# Side-chain replacements in a nanobody against a bacterial coiled-coil protein

The nanobody covered a helical surface of a bacterial coiled coil domain-containing protein. Two stretches of the target chain formed this surface, placing nonpolar valine, leucine, alanine and methionine side chains among arginines, acidic residues and a glutamine. All complexes described here were modelled, and every outcome was a prediction drawn from those models rather than a measurement.

Target sequence: MDKRTEFVEKLSAQMVEWDVQIEQLRDKAEASSAEEKFDYAQTIDALQLKRDQAAKKLQGIAMASEDEWKDMKDGAEQIWSEVKTFFRETIVKTQ

Starting nanobody: EVQLVESGGGVVQPGGSLRLSCVASRIDFRLLIMAWYRQTPGNQRDWLATIIGRDITNYADSVKGRFTVSRDNAKNTVYLQMNSLRPEDTALYYCRDLIRLYWGQGTLVTVSS

Predicted structure:
């Protein structure tokens, strides 16, 4: 498997994990009080915004040429790191 | 070796609808980032829509609001629902795996009275 495919597959797997985490929060919100539901909804909206930001970058890299994707790699790694940290910190706060 | 197989093309009248399907030839092939394109003779393939992961979608302006991409992971299938079809939507439609850059063989959609 070439370097580009490995990179795109790695980013994709992480995004799938973020989707699972969002769905777990939706399940918790469904079982919570009305006051808690409001807080969960705001948290879920914030997580979805970060996920969508990452998804836009992922699509750009996946559609890029061989020369273009290499130039995008560092920026993508920075975005993935930032989103991963945001998810981790946000999920901890809801527990 | 993996092949993507599109189906569901055909002839419809303007204003009609079609649903295209794209399935991988191997059930163990994961369809994480899939896109739909179309091509008219003499032109490059135009991107139409992408689905990433569970439900993250993006659309070209020319089809936004009329086309919907979706997936059924149990069937390892990605769909393109095309509504309000116009004669300019006549094209050969392809799905593409954006991770490994595989193309399907295409399915023909003709929109004419």
């Amino acid at each position: 498997m070439d370097k580009r495919t490995e990179f795109v597959e790695k980013l994709s797997a992480q995004m799938v994990e973020w989707d699972v985490q969002i769905e777990q929060l939706r399940d918790k919100a469904e079982a919570s009080s009305a006051e808690e539901k409001f807080d969960y909804a705001q948290t879920i909206d914030a997580l979805q915004l970060k996920r969508d930001q990452a998804a836009k970058k992922l699509q750009g890299i996946a559609m890029a040429s061989e020369d273009e994707w290499k130039d995008m790699k560092d920026g993508a790694e920075q975005i993935w790191s930032e989103v991963k940290t945001f998810f981790r910190e946000t999920i901890v706060k809801t527990q | 070796e993996v092949q993507l197989v599109e189906s569901g093309g055909g002839v419809v009248q303007p204003g009609g609808s079609l649903r295209l399907s794209c399935v991988a030839s191997r059930i163990d092939f994961r369809l994480l980032i899939m896109a739909w394109y179309r091509q008219t003779p003499g032109n490059q393939r135009d991107w139409l829509a992408t689905i990433i992961g569970r439900d993250i979608t993006n659309y070209a302006d020319s089809v936004k609001g009329r086309f919907t991409v979706s997936r059924d992971n149990a069937k390892n299938t990605v769909y393109l629902q095309m509504n309000s079809l116009r004669p300019e939507d006549t094209a050969l439609y392809y799905c593409r795996d954006l991770i490994r850059l595989y193309w399907g063989q295409g399915t023909l959609v003709t929109v004419s009275s």

Numbering runs sequentially along each chain and follows no antibody scheme. Initially, CDR1 lay against target S12 and L58, CDR2 reached from target D19 and E23 to R51, A55 and Q59, and CDR3 covered target R4, V8, E9, A62 and M63. Framework residue W47 rested on target M63. Each mutant was made from, and compared with, the best nanobody so far, called the parent.

## D55S/L98F/I99R/L101V

In CDR2, D55 formed a salt bridge with target R51 while lying near the like-charged target D19. In CDR3, L98 touched target A62 and M63, I99 touched target V8 and E9, and both made backbone hydrogen bonds to target R4, against which L101 rested.

The four replacements were strongly disfavored by the calculation, and no reliable pose emerged. Losing the salt bridge and putting a charge beside target V8 may both have contributed.

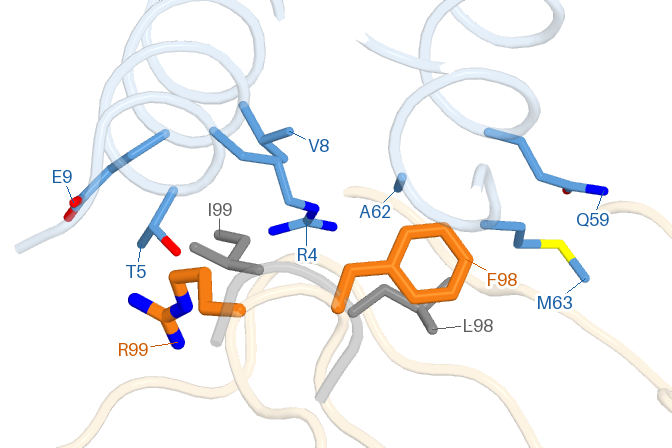
L98F and I99R are laid onto the parent's pose near target R4, V8, E9, A62 and M63, with old side chains gray, new ones orange and target residues blue. These views use one predicted model apiece and draw its polar contacts as dashes; a bond that most other predictions lack is treated as absent in the text.

## I33F/L98V

This mutant enlarged I33, a CDR1 residue lying against target S12 and L58, and shortened L98 beside target A62 and M63. Predicted affinity decreased sharply. The nanobody could not be placed with confidence, so crowding by the phenyl ring and lost reach at position 98 remained conjectures.

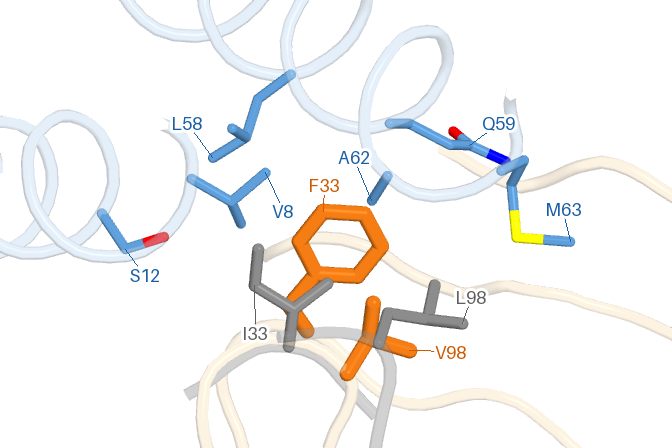
I33F and L98V are shown with target S12, L58, A62 and M63.

## G53R

G53 in CDR2, which only grazed target D19, was replaced by arginine. This single change was predicted to weaken binding greatly, and it left the pose uncertain. Although arginine can pair with aspartate, the loop may have lacked room for it or needed a backbone conformation that glycine adopts more easily.

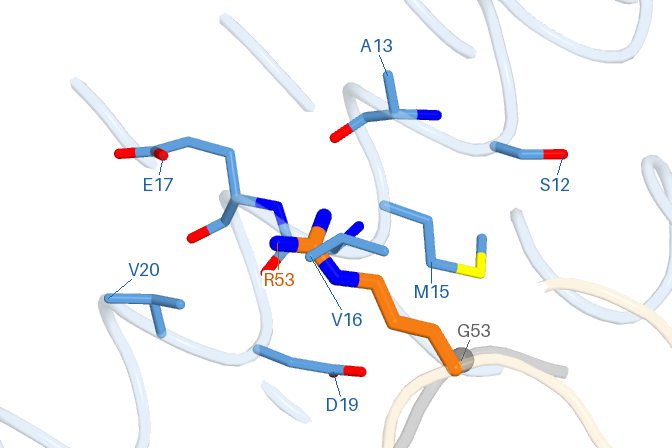
G53R is superimposed on the parent's pose near target M15, V16 and D19.

## R54P/L98N

Proline replaced R54 of CDR2, which touched target E23 and made a backbone hydrogen bond to target D19. Asparagine replaced L98 over target A62 and M63. The pair was predicted to destabilize the complex severely, and no dependable geometry was obtained. Proline restricts the backbone and lacks an amide hydrogen, while asparagine is a poor match for nonpolar neighbors, so either could have been responsible.

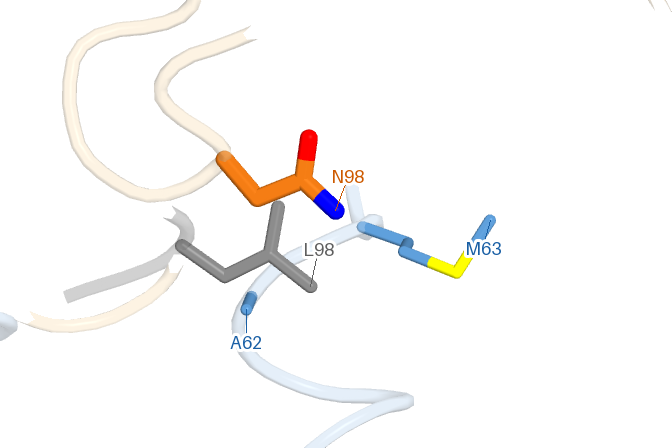
L98N appears beside target A62 and M63.

## I33F/I56L/R100W/L101V

These replacements involved all three loops. I33 had contacted target S12 and L58, I56 had lain on target R51 and A55, R100 had formed a salt bridge with target E9, and L101 had touched target R4. The mutant was expected to reduce affinity substantially. Its placement was unresolved, but it plausibly suffered from adding two bulky rings while giving up a charge pair.

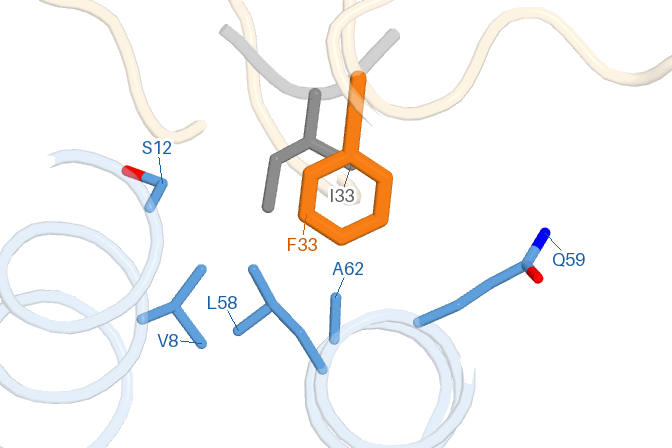
I33F is drawn among target V8, S12 and L58.

## R54K/D55E/L98Y/I99G

Two charge-preserving replacements altered R54, next to target D19 and E23, and D55, the partner of target R51. In CDR3, tyrosine replaced L98 at target A62 and M63, and glycine replaced I99 at target V8 and E9. The calculation heavily disfavored the combination and gave no trustworthy pose. Glycine probably removed useful nonpolar surface and loosened the loop, although its effect was not isolated.

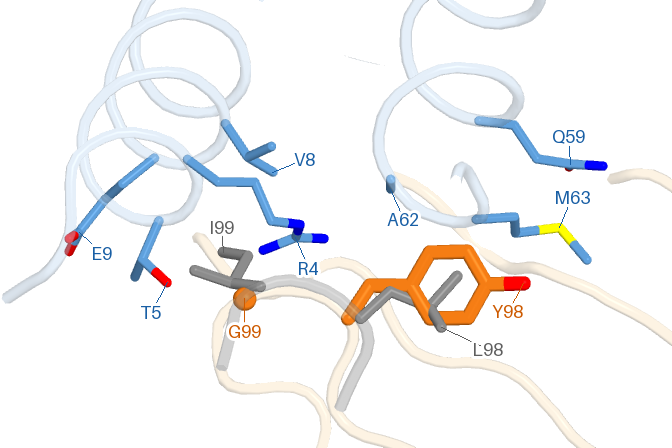
L98Y and I99G are overlaid on the parent's pose with target V8, E9, A62 and M63.

## I33F/R100G

Phenylalanine at position 33, where isoleucine met target S12 and L58, was combined with removal of the R100 side chain that paired with target E9. A large decrease in predicted affinity followed, without a well-defined complex. The recurrence of I33F raised suspicion of a size limit there, but the missing salt bridge offered another explanation.

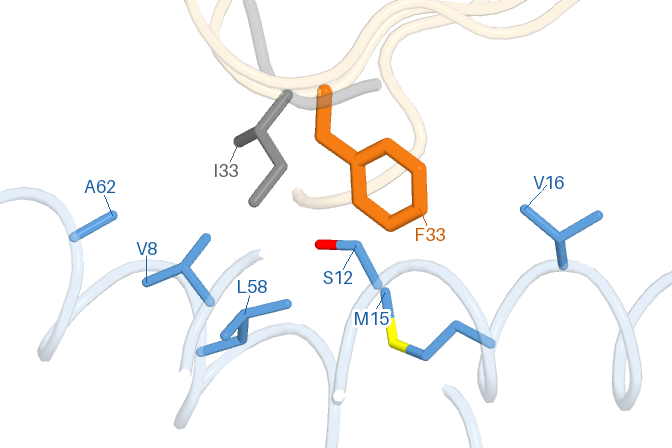
I33F is shown near target S12, M15 and L58.

## I99V/L101K

In CDR3, I99 was shortened to valine over target V8 and E9, and L101, which leaned on target R4, became lysine. This mutant was predicted to strengthen binding and became the parent.

V99 retained the contacts with target V8 and E9 and the backbone hydrogen bond to target R4, suggesting that the smaller branched residue sufficed. K101 still touched target R4 and added a hydrogen bond to the backbone of target A64. That bond may have offset the proximity of two positive charges, though neither replacement could be credited alone.

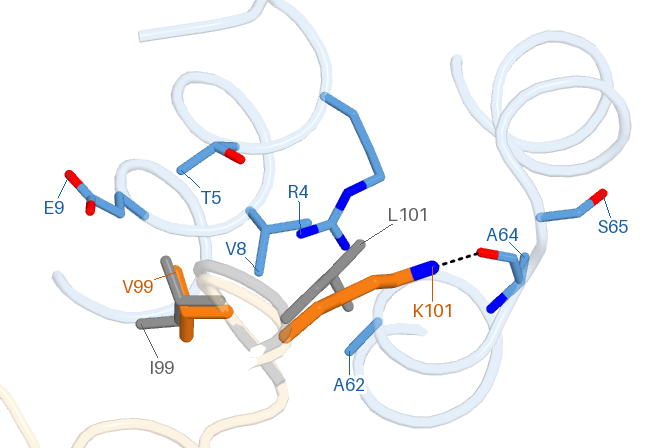
I99V and L101K are drawn with target R4, V8, E9 and A64.

## I52M/L98I

Both replacements preserved nonpolar character, at I52 against target A55 and Q59 and at L98 against target A62 and M63. They were predicted to destabilize the complex markedly. With no credible pose to inspect, the tentative inference was that side-chain shape mattered at one or both positions, beyond hydrophobicity alone.

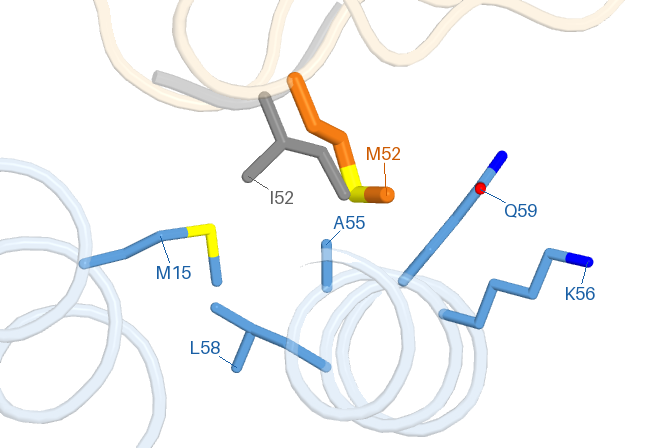
I52M appears with target A55, L58 and Q59.

## T50L

T50 in CDR2 was replaced by leucine. It had hydrogen-bonded to target Q59 in the starting model but merely touched it in the parent. Predicted affinity increased, and T50L was carried forward.

L50 also lay against target Q59, while binder L98 lost its contact with target M63. Leucine may have covered the glutamine's methylene groups better than a threonine whose hydroxyl no longer bonded to it, although the contacts themselves did not explain the gain.

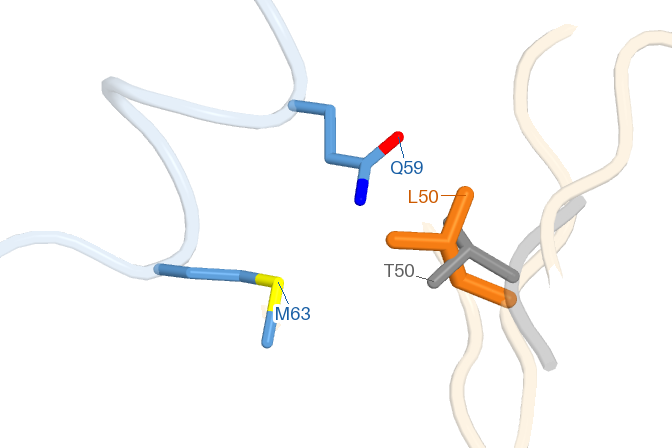
T50L is shown beside target Q59 and M63.

## G53R in the T50L/I99V/L101K background

Arginine was again introduced at G53, which still made only marginal contact with target D19. The replacement was strongly disfavored by the calculation, and the binding mode was indeterminate. The same result in two backgrounds supported the idea that this part of CDR2 could not accommodate a long side chain.

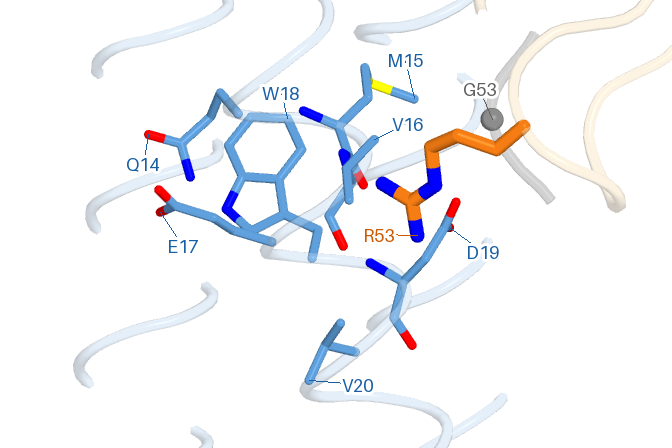
G53R is placed on the parent's pose near target V16, W18 and D19.

## D55W/I56R

Tryptophan replaced D55, the salt-bridge partner of target R51, and arginine replaced I56, which lay on target R51 and A55. Binding was predicted to weaken considerably, and no convincing arrangement was found. Removing a negative charge and adding a positive one beside the target arginine probably turned attraction into repulsion.

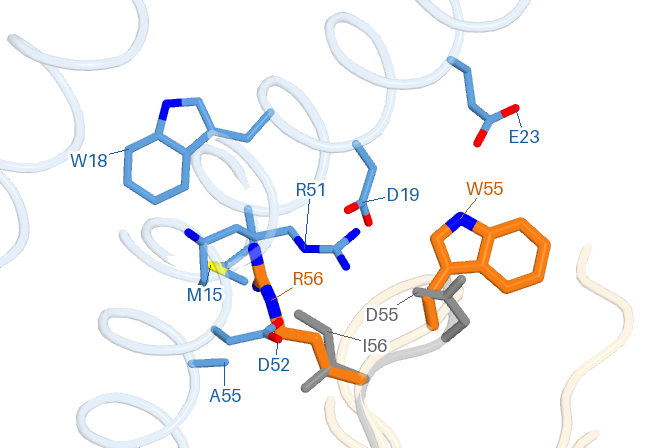
D55W and I56R are laid onto the parent's pose near target D19, R51 and A55.

## I33F/R54L

In this parent, I33 touched target L58. R54 made a backbone hydrogen bond to target D19 and a salt bridge with target E23, close to the like-charged target R26. Replacing them with phenylalanine and leucine was expected to reduce affinity greatly, and the model yielded no secure pose. Leucine could not keep the salt bridge, and I33F had now been disfavored with four different sets of partners, consistent with limited space near target L58.

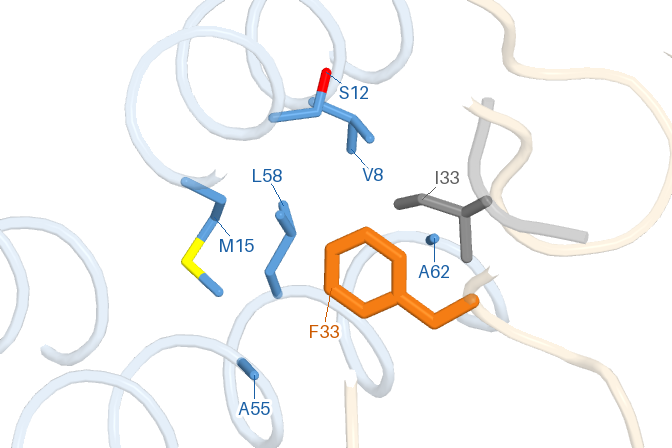
I33F is drawn with target S12, M15 and L58.

## L31N/K101L

Asparagine replaced L31 of CDR1, which touched target A13 and made a backbone hydrogen bond to target S12. K101, beside target R4, reverted to leucine. Predicted affinity fell steeply, and the parent was retained.

The nanobody adopted a different pose, with N31 making a backbone hydrogen bond to target Q59 and L101 touching target Q48. Loss of the nonpolar contact at position 31 may have unseated the original arrangement, but the two replacements were not separated.

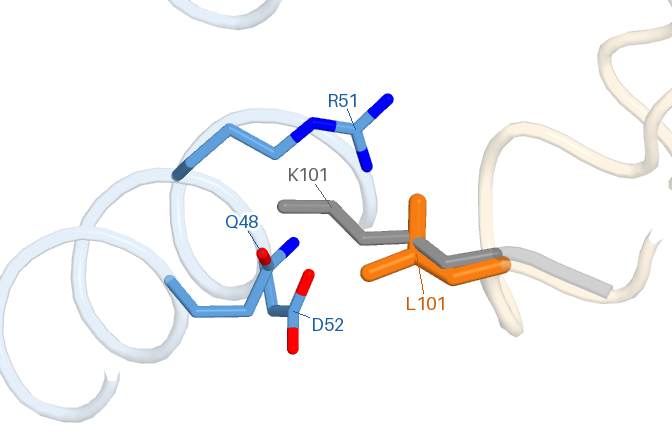
K101L is shown near target Q48, R51 and D52, with the parent laid onto the mutant's pose.

## L32Y/I33V/I56T/K101L

In CDR1, L32, which had no persistent target contact in the parent, became tyrosine, and I33 at target L58 became valine. Threonine replaced I56 over target R51 and A55, and leucine replaced K101 beside target R4. The combination was predicted to stabilize the complex greatly, and all four replacements passed into the new parent.

Y32 lay against target S12, M15, V16, D19 and L58 and hydrogen-bonded to target D19 and R51. V33 kept the contact with target L58, T56 hydrogen-bonded to target R51, and L101 touched target R4 without a like charge. Elsewhere, R30 gained contact with target V16, and I52 gained a backbone hydrogen bond to target R51. R54 lost its backbone bond to target D19 and its close packing against target E23, though that salt bridge persisted, and D55 lost its salt bridge with target R51.

Tyrosine appeared well suited to bridging the two helical stretches, with a ring for the nonpolar patch and a hydroxyl for its charged edge. The gain nevertheless belonged to the whole set. The presence of K101L here also suggested that L31N had been the greater liability in the preceding mutant.

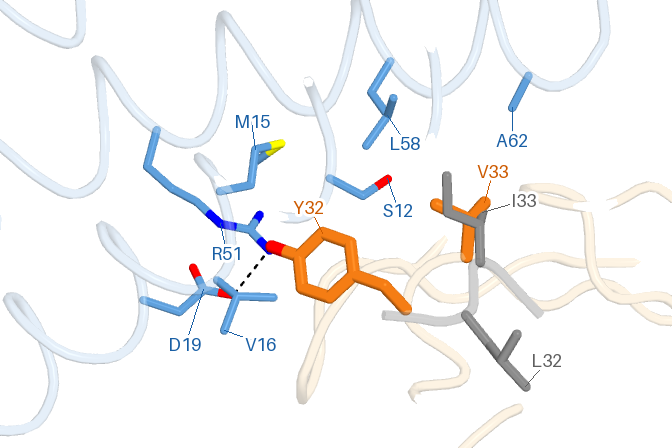
L32Y and I33V are shown among target S12, M15, V16, D19, R51 and L58.

## I52N/G53Q

Amide side chains replaced two CDR2 residues. I52 had touched target A55 and Q59 and made a backbone hydrogen bond to target R51, while G53 had lightly brushed target D19 and R51. The calculation disfavored this mutant by a wide margin and left its orientation in doubt. Reduced nonpolar contact at position 52 and crowding at position 53 were both plausible causes.

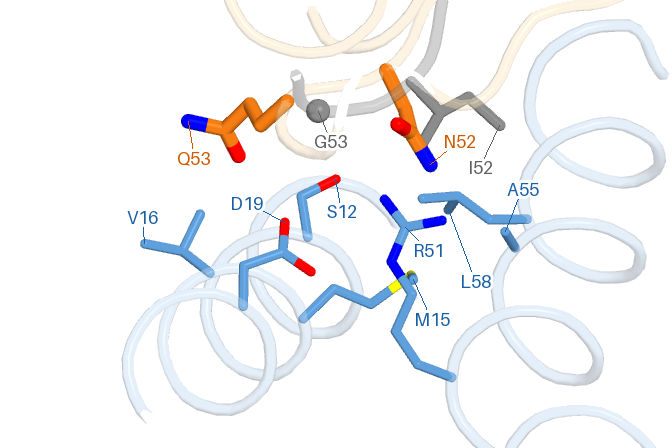
I52N and G53Q are overlaid on the parent's pose near target D19, R51 and A55.

## Y32K/L50I/R54G/L98Q

Lysine replaced Y32, which spanned target M15, V16 and L58 and bonded to target D19 and R51. The other replacements altered L50 at target Q59, R54 at target E23, and L98 at target R4 and A62. The mutant was predicted to weaken binding drastically, and no new contacts could be assigned reliably. Losing the aromatic ring, a salt bridge and a nonpolar CDR3 side chain together probably undermined several parts of the interface.

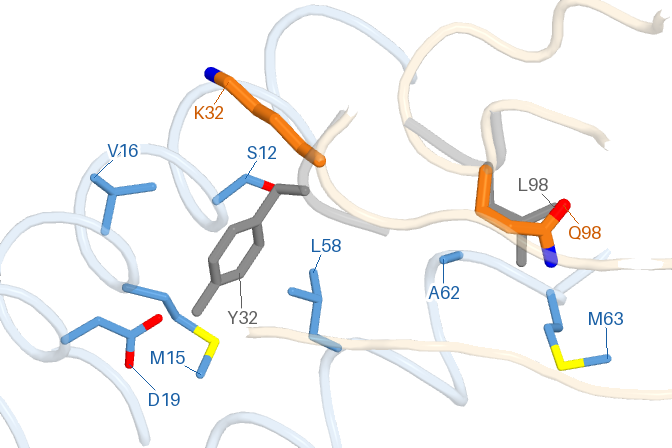
Y32K and L98Q are superimposed on the parent's pose with target M15, D19, L58 and A62.

## The resulting design and the preferences of the target

The best design overall was the one produced by L32Y/I33V/I56T/K101L. Because position 101 had returned to leucine, it differed from the start by L32Y/I33V/T50L/I56T/I99V. Its interface was modelled with confidence, and its predicted affinity was far higher than that of the starting nanobody.

Final nanobody: EVQLVESGGGVVQPGGSLRLSCVASRIDFRLYVMAWYRQTPGNQRDWLALIIGRDTTNYADSVKGRFTVSRDNAKNTVYLQMNSLRPEDTALYYCRDLVRLYWGQGTLVTVSS

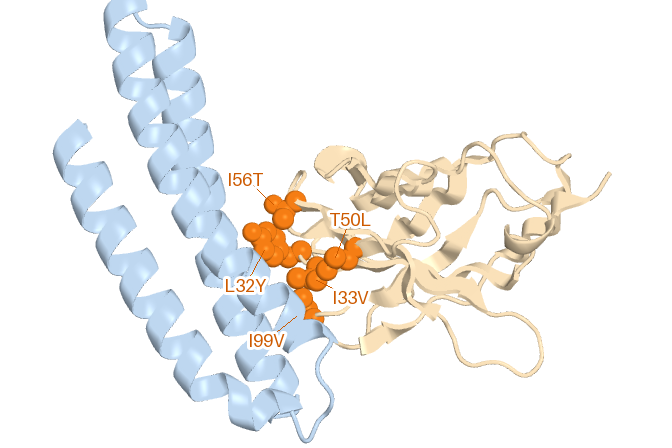
The whole final complex shows the target in pale blue, the binder in pale orange and the side chains that differ from the start as orange spheres.

The predictions favored a binder with tyrosine at position 32, covering target M15, V16 and L58 and bonding to target D19 and R51, beside a compact aliphatic residue at position 33. In CDR2 they favored leucine at 50, the only gain traced to a single replacement, together with isoleucine at 52, glycine at 53 and threonine at 56 as a partner for target R51. In CDR3, aliphatic L98, V99 and L101 covered target A62, V8 and R4, with backbone hydrogen bonds securing that arginine. Binder W47 covered target M63, while binder R54 and R100 paired with target E23 and E9.

The clearest replacement to avoid was G53R, which was disfavored twice on its own. The predictions also argued against phenylalanine at 33, asparagine at 31, a positive charge at 56, removal of the arginines at 54 and 100, and every replacement tried for I52 or L98, although these warnings all came from mutants carrying several changes.